# A nanobody against a RelE family toxin

The surface this nanobody covers is a patch of β-strands and adjoining loops, where hydrophobic side chains lie among charged ones. It belongs to a type II toxin-antitoxin system RelE family toxin from Alphaproteobacteria. All structures and outcomes here are computed, so even believable binding effects remain unmeasured.

Target sequence: MSGELYGYAYSEAALKFLETAVPAKIRVQIKQRVEALTSNATPPGCKKLHAVTDGEHPVYRVRQGDYRILYSVRGNPHQIVILDIGHRKDIYR

Starting nanobody: DVQLVESGGGLVQPGGSLRLSCAASESLSSLGPMAWYRQGPGEQRELVAVITSGGTQLYADSVKGRFTISRDNAKNMVYLLMSNLRPEDTAVYYCNRLEAEPWGQGTQVTVSS

Predicted complex (target, then binder):
Amino acid sequence: MSGELYGYAYSEAALKFLETAVPAKIRVQIKQRVEALTSNATPPGCKKLHAVTDGEHPVYRVRQGDYRILYSVRGNPHQIVILDIGHRKDIYR
Amino acid sequence: DVQLVESGGGLVQPGGSLRLSCAASESLSSLGPMAWYRQGPGEQRELVAVITSGGTQLYADSVKGRFTISRDNAKNMVYLLMSNLRPEDTAVYYCNRLEAEPWGQGTQVTVSS
């Protein structure tokens, strides 16, 4: 077991998207990415959204494949909240 | 391609209100979070507001209490209601999927007496 510093929770919207719009293999990868945030809330490749906050909490974005994960980092208690997940439909047709 | 078309800009007096619209070519529910940005003369583009697919709203401090972001997933529309406008709100406003290329042409808001 890692030395986790944070709990985590998904918003209802993020959980619904993950369960209904994401292929099962990728869903596992996203869940693993989220669990890694509990040990390091600002991993390499994260981007802080400096202009906005979730309440008083900082907001970040990370990517997993073609998906973006928007989350806030809270401290009291220490918790990662997955605010939203969306697909990068940058291409095609 | 996801296309986002901004509209609703114009010239308003300080203290006035304006509602910006963003029409999306694809379902907003699959796109996840949506955002409004703005770029003033000689400035870098800055994030103004974010709305999650579940409706959670995040705002920059400079617009809190004055701007309201909203979305209508059934109509594939994102809105920015701007109230109590100030001259420093003058900018081109852009709708985007959190810094995803390409950017639209935006809609100009000018606050001047």

Numbering is sequential along each chain and follows no antibody scheme. Replacements always refer to the binder, and each variant is made from and compared with the incumbent, the best design so far.

## CDR2 and CDR3

What do p.Ser53Arg in CDR2 and p.Glu99Asp in CDR3 do together?

Result: The modelled interaction gets stronger, and this variant becomes the incumbent. Ser53 hydrogen-bonds to target Asp84 through both backbone and side chain. Arginine keeps the backbone bond, adds a salt bridge, and reaches target Phe17 and the Ile85 backbone. The shorter acid at 99 switches its salt bridge from target Lys47 to Arg61, while binder Leu98 settles against target Leu49 and Leu70. Either replacement could be responsible.

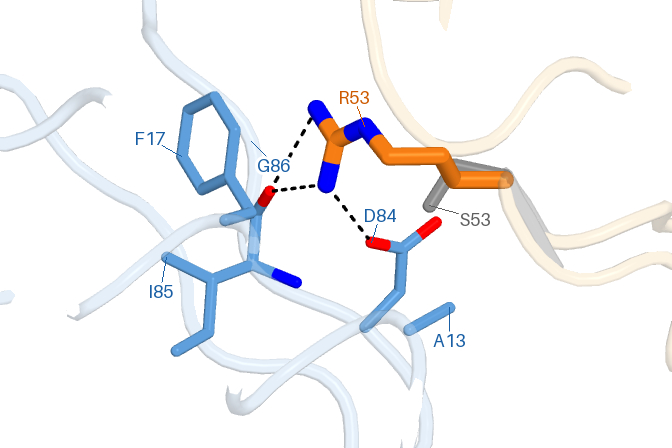
Replacement p.Ser53Arg near target Phe17, Asp84 and Ile85, with the old side chain gray, the new one orange and target residues blue. Dashes in these pictures mark polar contacts in a single prediction; the discussion ignores those that don't recur across predictions.

Does the isomer swap p.Leu58Ile in CDR2 matter?

Result: It weakens the modelled interaction. Leucine rests on target Val52, Asp54 and Val59, whereas isoleucine meets Val52 and Thr53. Branching nearer the backbone probably fits this patch less well.

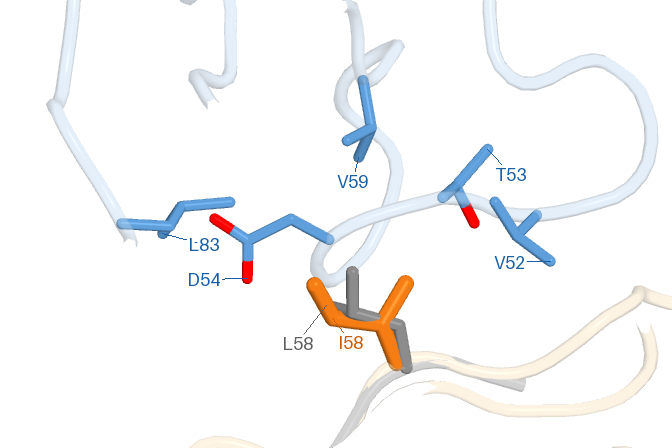
Replacement p.Leu58Ile with target Val52, Thr53, Asp54 and Val59.

What follows from p.Arg53Leu in CDR2?

Result: The modelled interaction gets much weaker, and no reliable complex emerges. Leucine cannot reproduce arginine's side-chain bonds to target Asp84 and Ile85, which suggests that this position needs a hydrogen-bond donor.

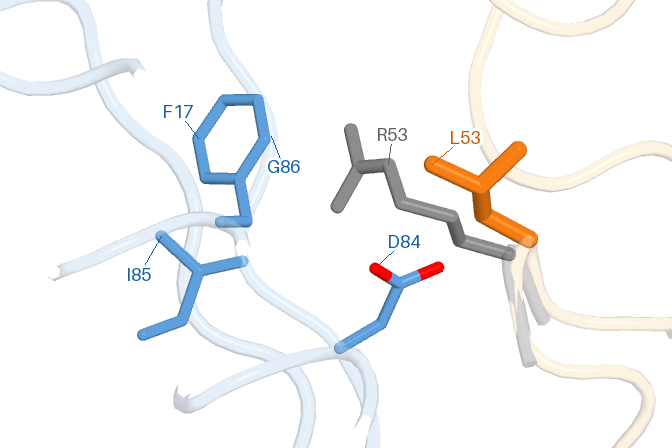
Replacement p.Arg53Leu with target Phe17, Asp84 and Ile85.

How does CDR3 respond to p.Leu98Phe with p.Asp99Tyr?

Result: The binder shifts, and the modelled interaction is far weaker. Phe98 keeps target Leu49 but loses Leu70 and the backbone bonds to Arg61 and Arg68. Tyr99 gives up the salt bridge with target Arg61 and leans on Ile91. Added bulk and lost charge are both plausible causes.

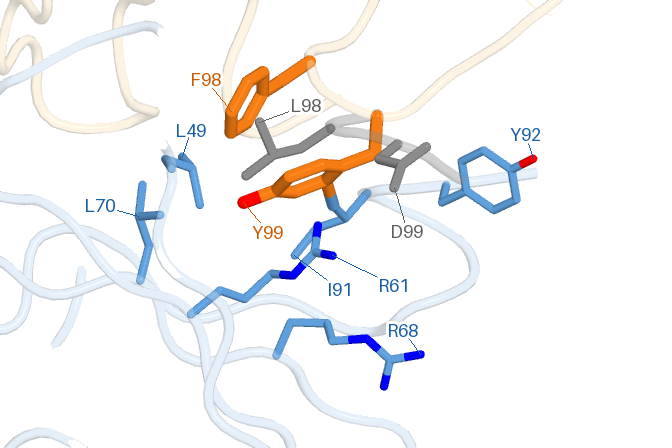
Replacements p.Leu98Phe and p.Asp99Tyr with target Leu49, Arg61, Leu70 and Ile91.

And what about p.Leu98Ser alone?

Result: The modelled interaction weakens sharply, with no dependable placement of the binder. Small, polar serine presumably cannot cover target Leu49 and Leu70 as leucine does.

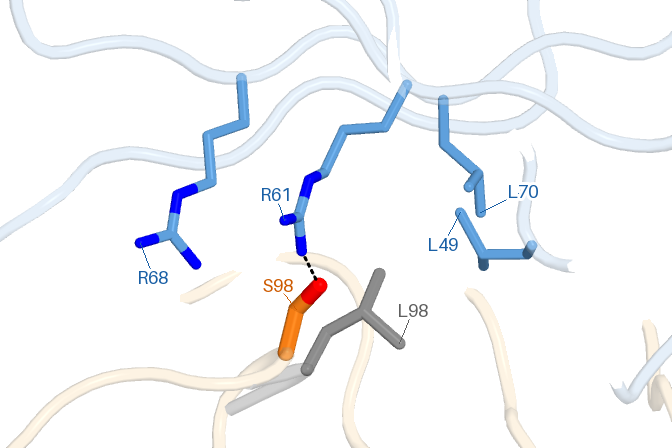
Replacement p.Leu98Ser with target Leu49, Arg61, Arg68 and Leu70.

What is the effect of p.Val50Pro at the start of CDR2?

Result: A much weaker modelled interaction follows. Valine only grazes target Val52 and Leu70. Proline presses on Val52, but binder Leu58 leaves target Val59, and CDR3 loses backbone bonds to target Arg61 and Arg68. Proline, which lacks a backbone NH, may distort the strand supporting these contacts.

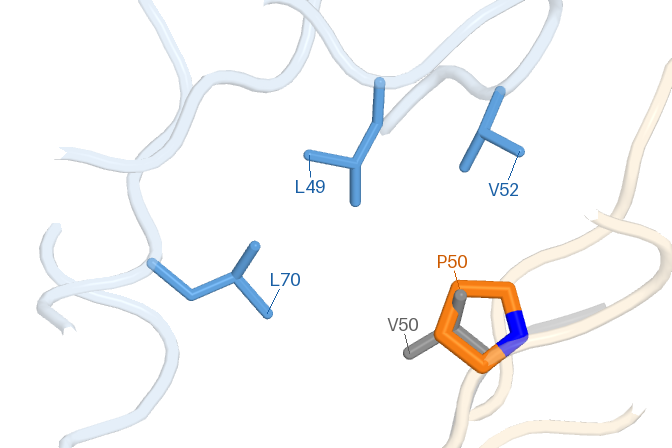
Replacement p.Val50Pro with target Leu49, Val52 and Leu70.

## Along CDR2

What happens when p.Gly54Phe accompanies p.Tyr59Ser?

Result: The modelled interaction is greatly weakened, leaving the binder's position uncertain. Gly54 merely brushes target Ala13, and Tyr59 skims target Ala51, Val52 and Thr53. Such light contacts explain little, though either replacement might alter the shape of CDR2.

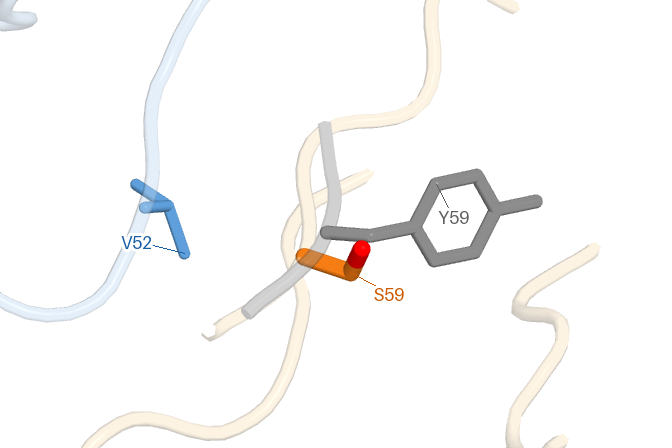
Replacement p.Tyr59Ser with target Val52.

How does p.Thr52Asp fare with p.Tyr59Asn?

Result: This pair gives a far weaker modelled interaction and no credible complex. Thr52 lies against target Leu83 and Asp84, so an aspartate there could meet charge repulsion. Losing the lightly engaged Tyr59 ring may also contribute.

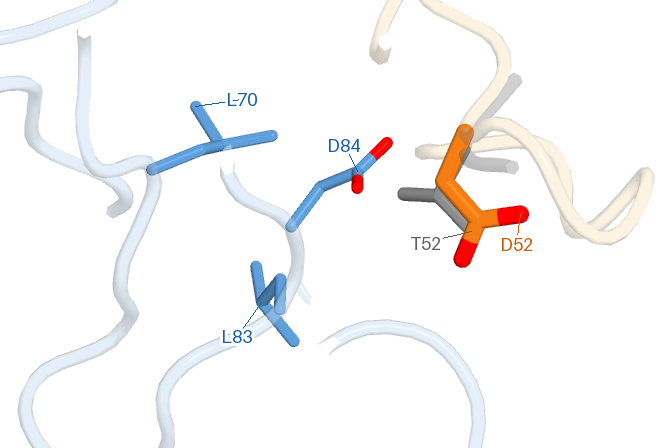
Replacement p.Thr52Asp with target Leu70, Leu83 and Asp84.

What about p.Thr52Trp and p.Tyr59Arg at the same positions?

Result: Again the modelled interaction gets much weaker, and the binder cannot be placed with confidence. Tryptophan may be too large for threonine's space beside target Leu83 and Asp84, but its effect cannot be separated from that of the new charge at 59.

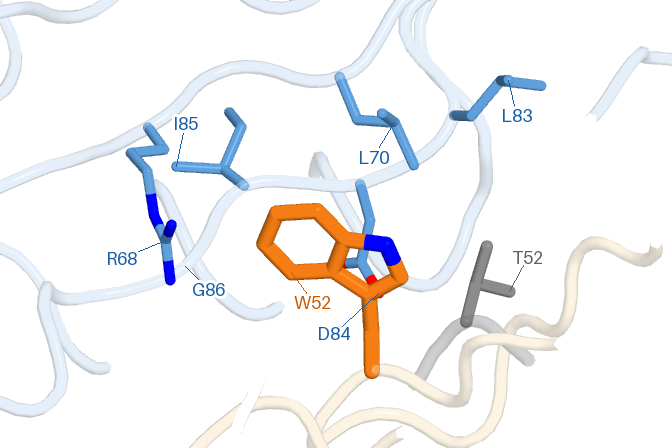
Replacement p.Thr52Trp with target Leu70, Leu83 and Asp84.

## The three loops and the target's strands

What does p.Arg97Val in CDR3 do?

Result: The modelled interaction strengthens, making this the incumbent. Arg97 hydrogen-bonds to target Arg68 and the His87 backbone, while valine only brushes Ile91. New hydrogen bonds appear elsewhere: binder Val2 pairs with the backbone of target Asp90 and Tyr92, and the Leu4 backbone bonds to target Arg93. The smaller side chain seems to let the target's tail lie against the framework.

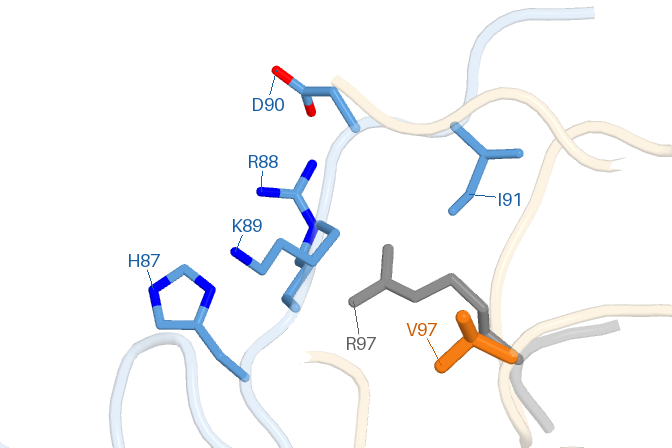
Replacement p.Arg97Val with target His87, Asp90 and Ile91.

How do p.Thr52Met and p.Arg53Leu combine in CDR2?

Result: They make the modelled interaction much weaker. Methionine adds target Leu70 to threonine's contacts. Leu53 retains target Phe17 and the backbone bond to Asp84, but loses the salt bridge and the bond to Ile85. Since Leu53 is also costly alone, it is the likelier cause.

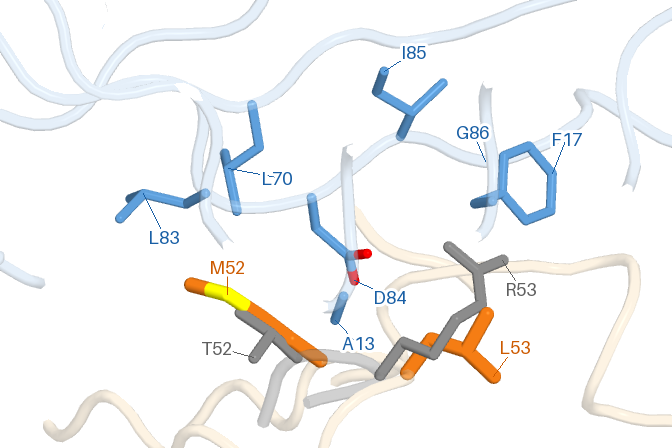
Replacements p.Thr52Met and p.Arg53Leu with target Phe17, Leu70, Leu83 and Asp84.

What comes of p.Pro33Ser in CDR1?

Result: The modelled interaction gets weaker. Serine trades proline's packing against target Leu70 and Asp84 for a hydrogen bond to Asp84, and binder Val2 loses its bond to target Asp90. The new bond apparently cannot make up for the ring's packing or rigidity.

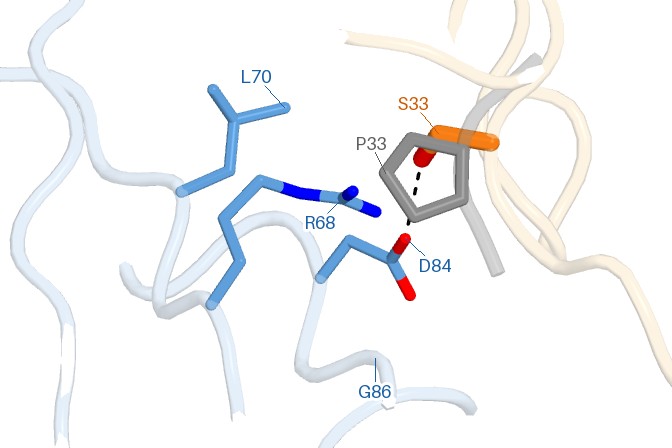
Replacement p.Pro33Ser with target Arg68, Leu70 and Asp84.

What if p.Arg53Ser is paired with p.Thr56Arg in CDR2?

Result: A stronger modelled interaction makes this variant the incumbent. Ser53 gives up arginine's reach but still hydrogen-bonds to target Asp84. Thr56 has no lasting contact, whereas Arg56 forms a salt bridge with target Asp54 and lies on Leu83, despite the nearby positive charge of Arg74. Binder Ser30 also regains a backbone bond to target His87. The credit belongs to the pair.

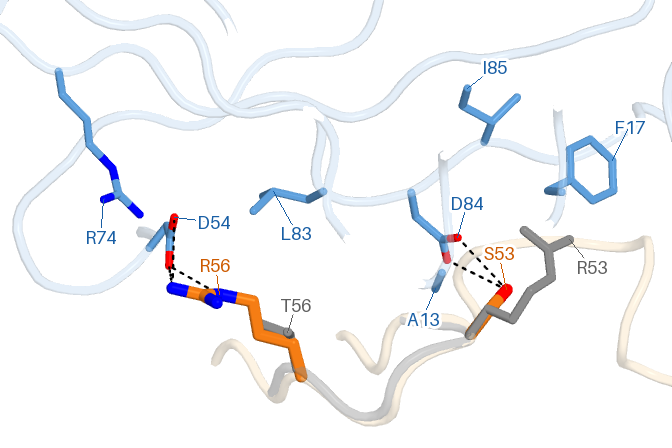
Replacements p.Arg53Ser and p.Thr56Arg with target Asp54, Arg74, Leu83 and Asp84.

## The rim and neighbouring contacts

What do p.Tyr59Leu in CDR2 and p.Glu101Leu in CDR3 change?

Result: The modelled interaction stays about the same, and the incumbent remains. Before and after, position 59 skims target Ala51, Val52 and Thr53, and position 101 grazes Ile91. Both seem too peripheral for leucine to add much.

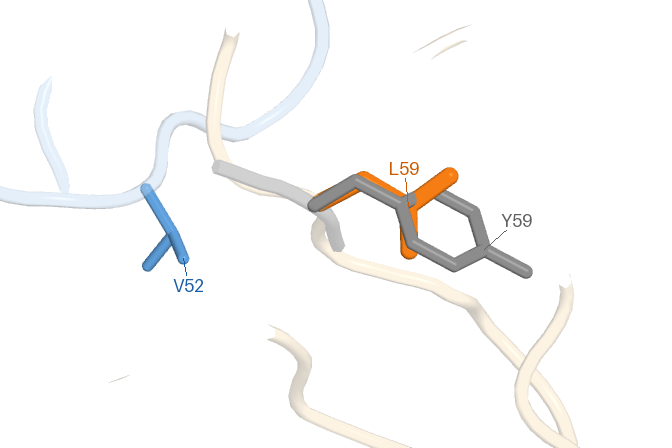
Replacement p.Tyr59Leu with target Val52.

How does p.Arg56Asn with p.Tyr59Ile compare?

Result: The modelled interaction is essentially unchanged, so neither replacement is kept. Asn56 loses target Asp54 and Leu83 but also escapes the like charge of Arg74, and these effects may offset each other. Ile59 remains marginal, while binder Ala60 gains contact with target Ala51. The Arg56 salt bridge therefore looks dispensable.

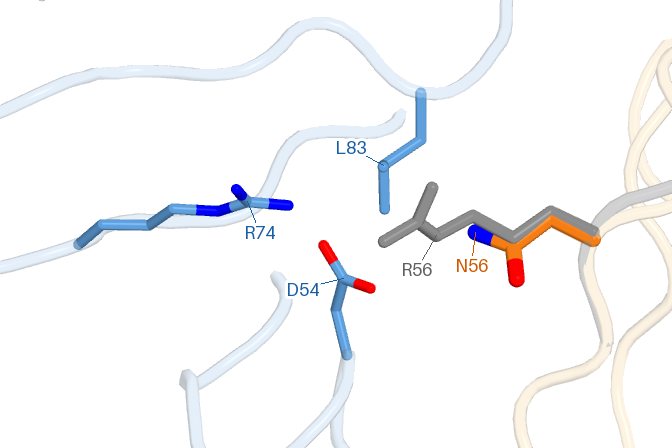
Replacement p.Arg56Asn with target Asp54, Arg74 and Leu83.

What is the outcome of p.Glu26Phe in CDR1 with p.Leu58Tyr in CDR2?

Result: The modelled interaction becomes far weaker. Phe26 exchanges a salt bridge with target Lys89 for simple packing, and binder Leu31 loses that lysine. Tyr58 keeps target Val52 and Asp54 but trades Val59 for Leu83. Either change could account for the loss.

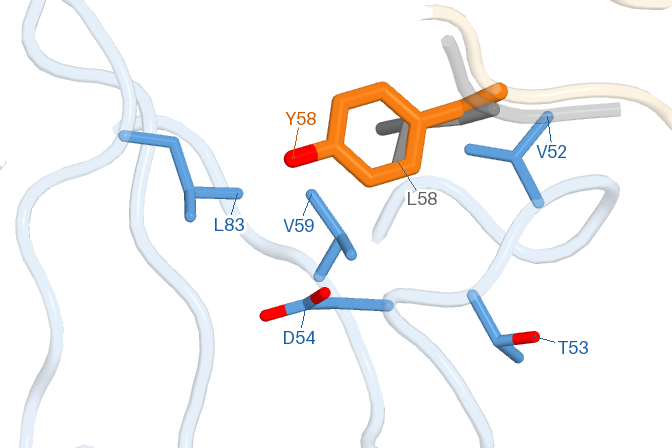
Replacements p.Leu58Tyr with target Val52, Asp54, Val59 and Leu83.

What happens with p.Glu26Trp in CDR1 and p.Ser53Arg in CDR2?

Result: Together they weaken the modelled interaction. Arg53 recovers its contacts with target Phe17, Asp84 and Ile85. Trp26 abandons the salt bridge to target Lys89 for packing on Tyr92, and binder Val2 loses both backbone bonds to the tail. This points toward tryptophan, although it is not tested alone.

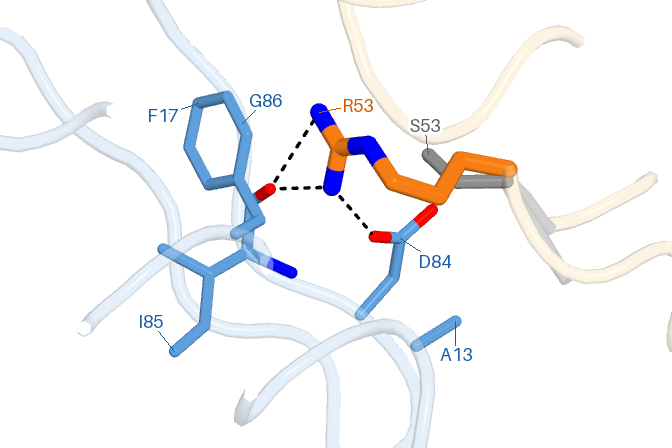
Replacement p.Ser53Arg with target Phe17, Asp84 and Ile85.

What follows from p.Leu58Arg in CDR2 with p.Asp99Glu in CDR3?

Result: The modelled interaction gets much weaker, and no trustworthy arrangement is found. Arginine puts a charge where leucine covers target Val52 and Val59. Glutamate lengthens an acid that, in the incumbent, bridges target Lys47, Arg61 and Arg63. The starting design accommodates Glu99, so Arg58 is the stronger suspect.

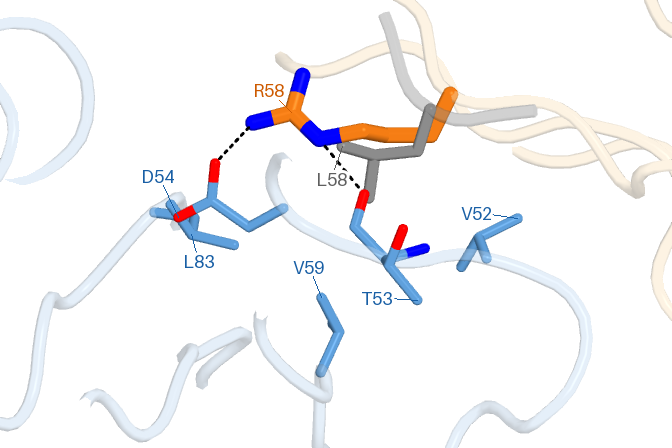
Replacement p.Leu58Arg with target Val52, Asp54 and Val59.

## The whole interface

The best design carries p.Thr56Arg, p.Arg97Val and p.Glu99Asp, with position 53 back at serine. Its modelled interaction is much stronger than the starting design's, and its interface is predicted with confidence.

Final nanobody: DVQLVESGGGLVQPGGSLRLSCAASESLSSLGPMAWYRQGPGEQRELVAVITSGGRQLYADSVKGRFTISRDNAKNMVYLLMSNLRPEDTAVYYCNVLDAEPWGQGTQVTVSS

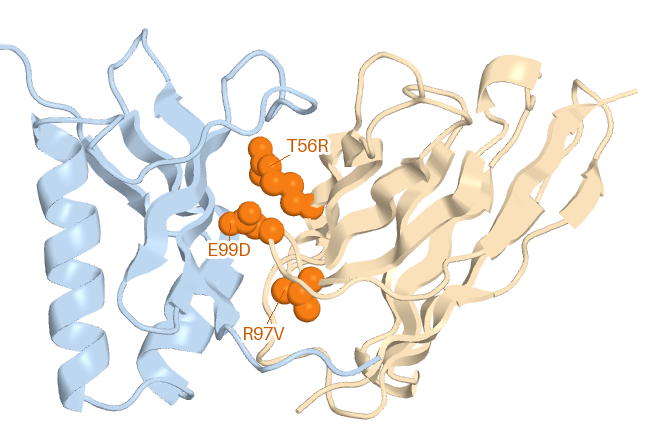
The final complex, with the target pale blue, the binder pale orange and side chains that differ from the start as orange spheres.

The predictions favor close-fitting hydrophobic side chains on the binder: Leu98 over target Leu49 and Leu70, Leu58 over Val52 and Val59, and Pro33 against Leu70 and Asp84. They favor a hydrogen-bond donor, serine or arginine, at binder position 53 for target Asp84. With less certainty, because the evidence comes from paired replacements, they favor compact Thr52, Asp99 facing the target's basic cluster, and Glu26 beside target Lys89. Valine at 97 is preferred to arginine, apparently leaving room for the target's tail to bond with the framework.

Binder positions 56, 59 and 101 allow some variation, though at 59 only leucine and isoleucine appear in tolerated variants. The predictions argue against proline at 50, leucine at 53, serine at 33 or 98, and even a modest change of shape at 58.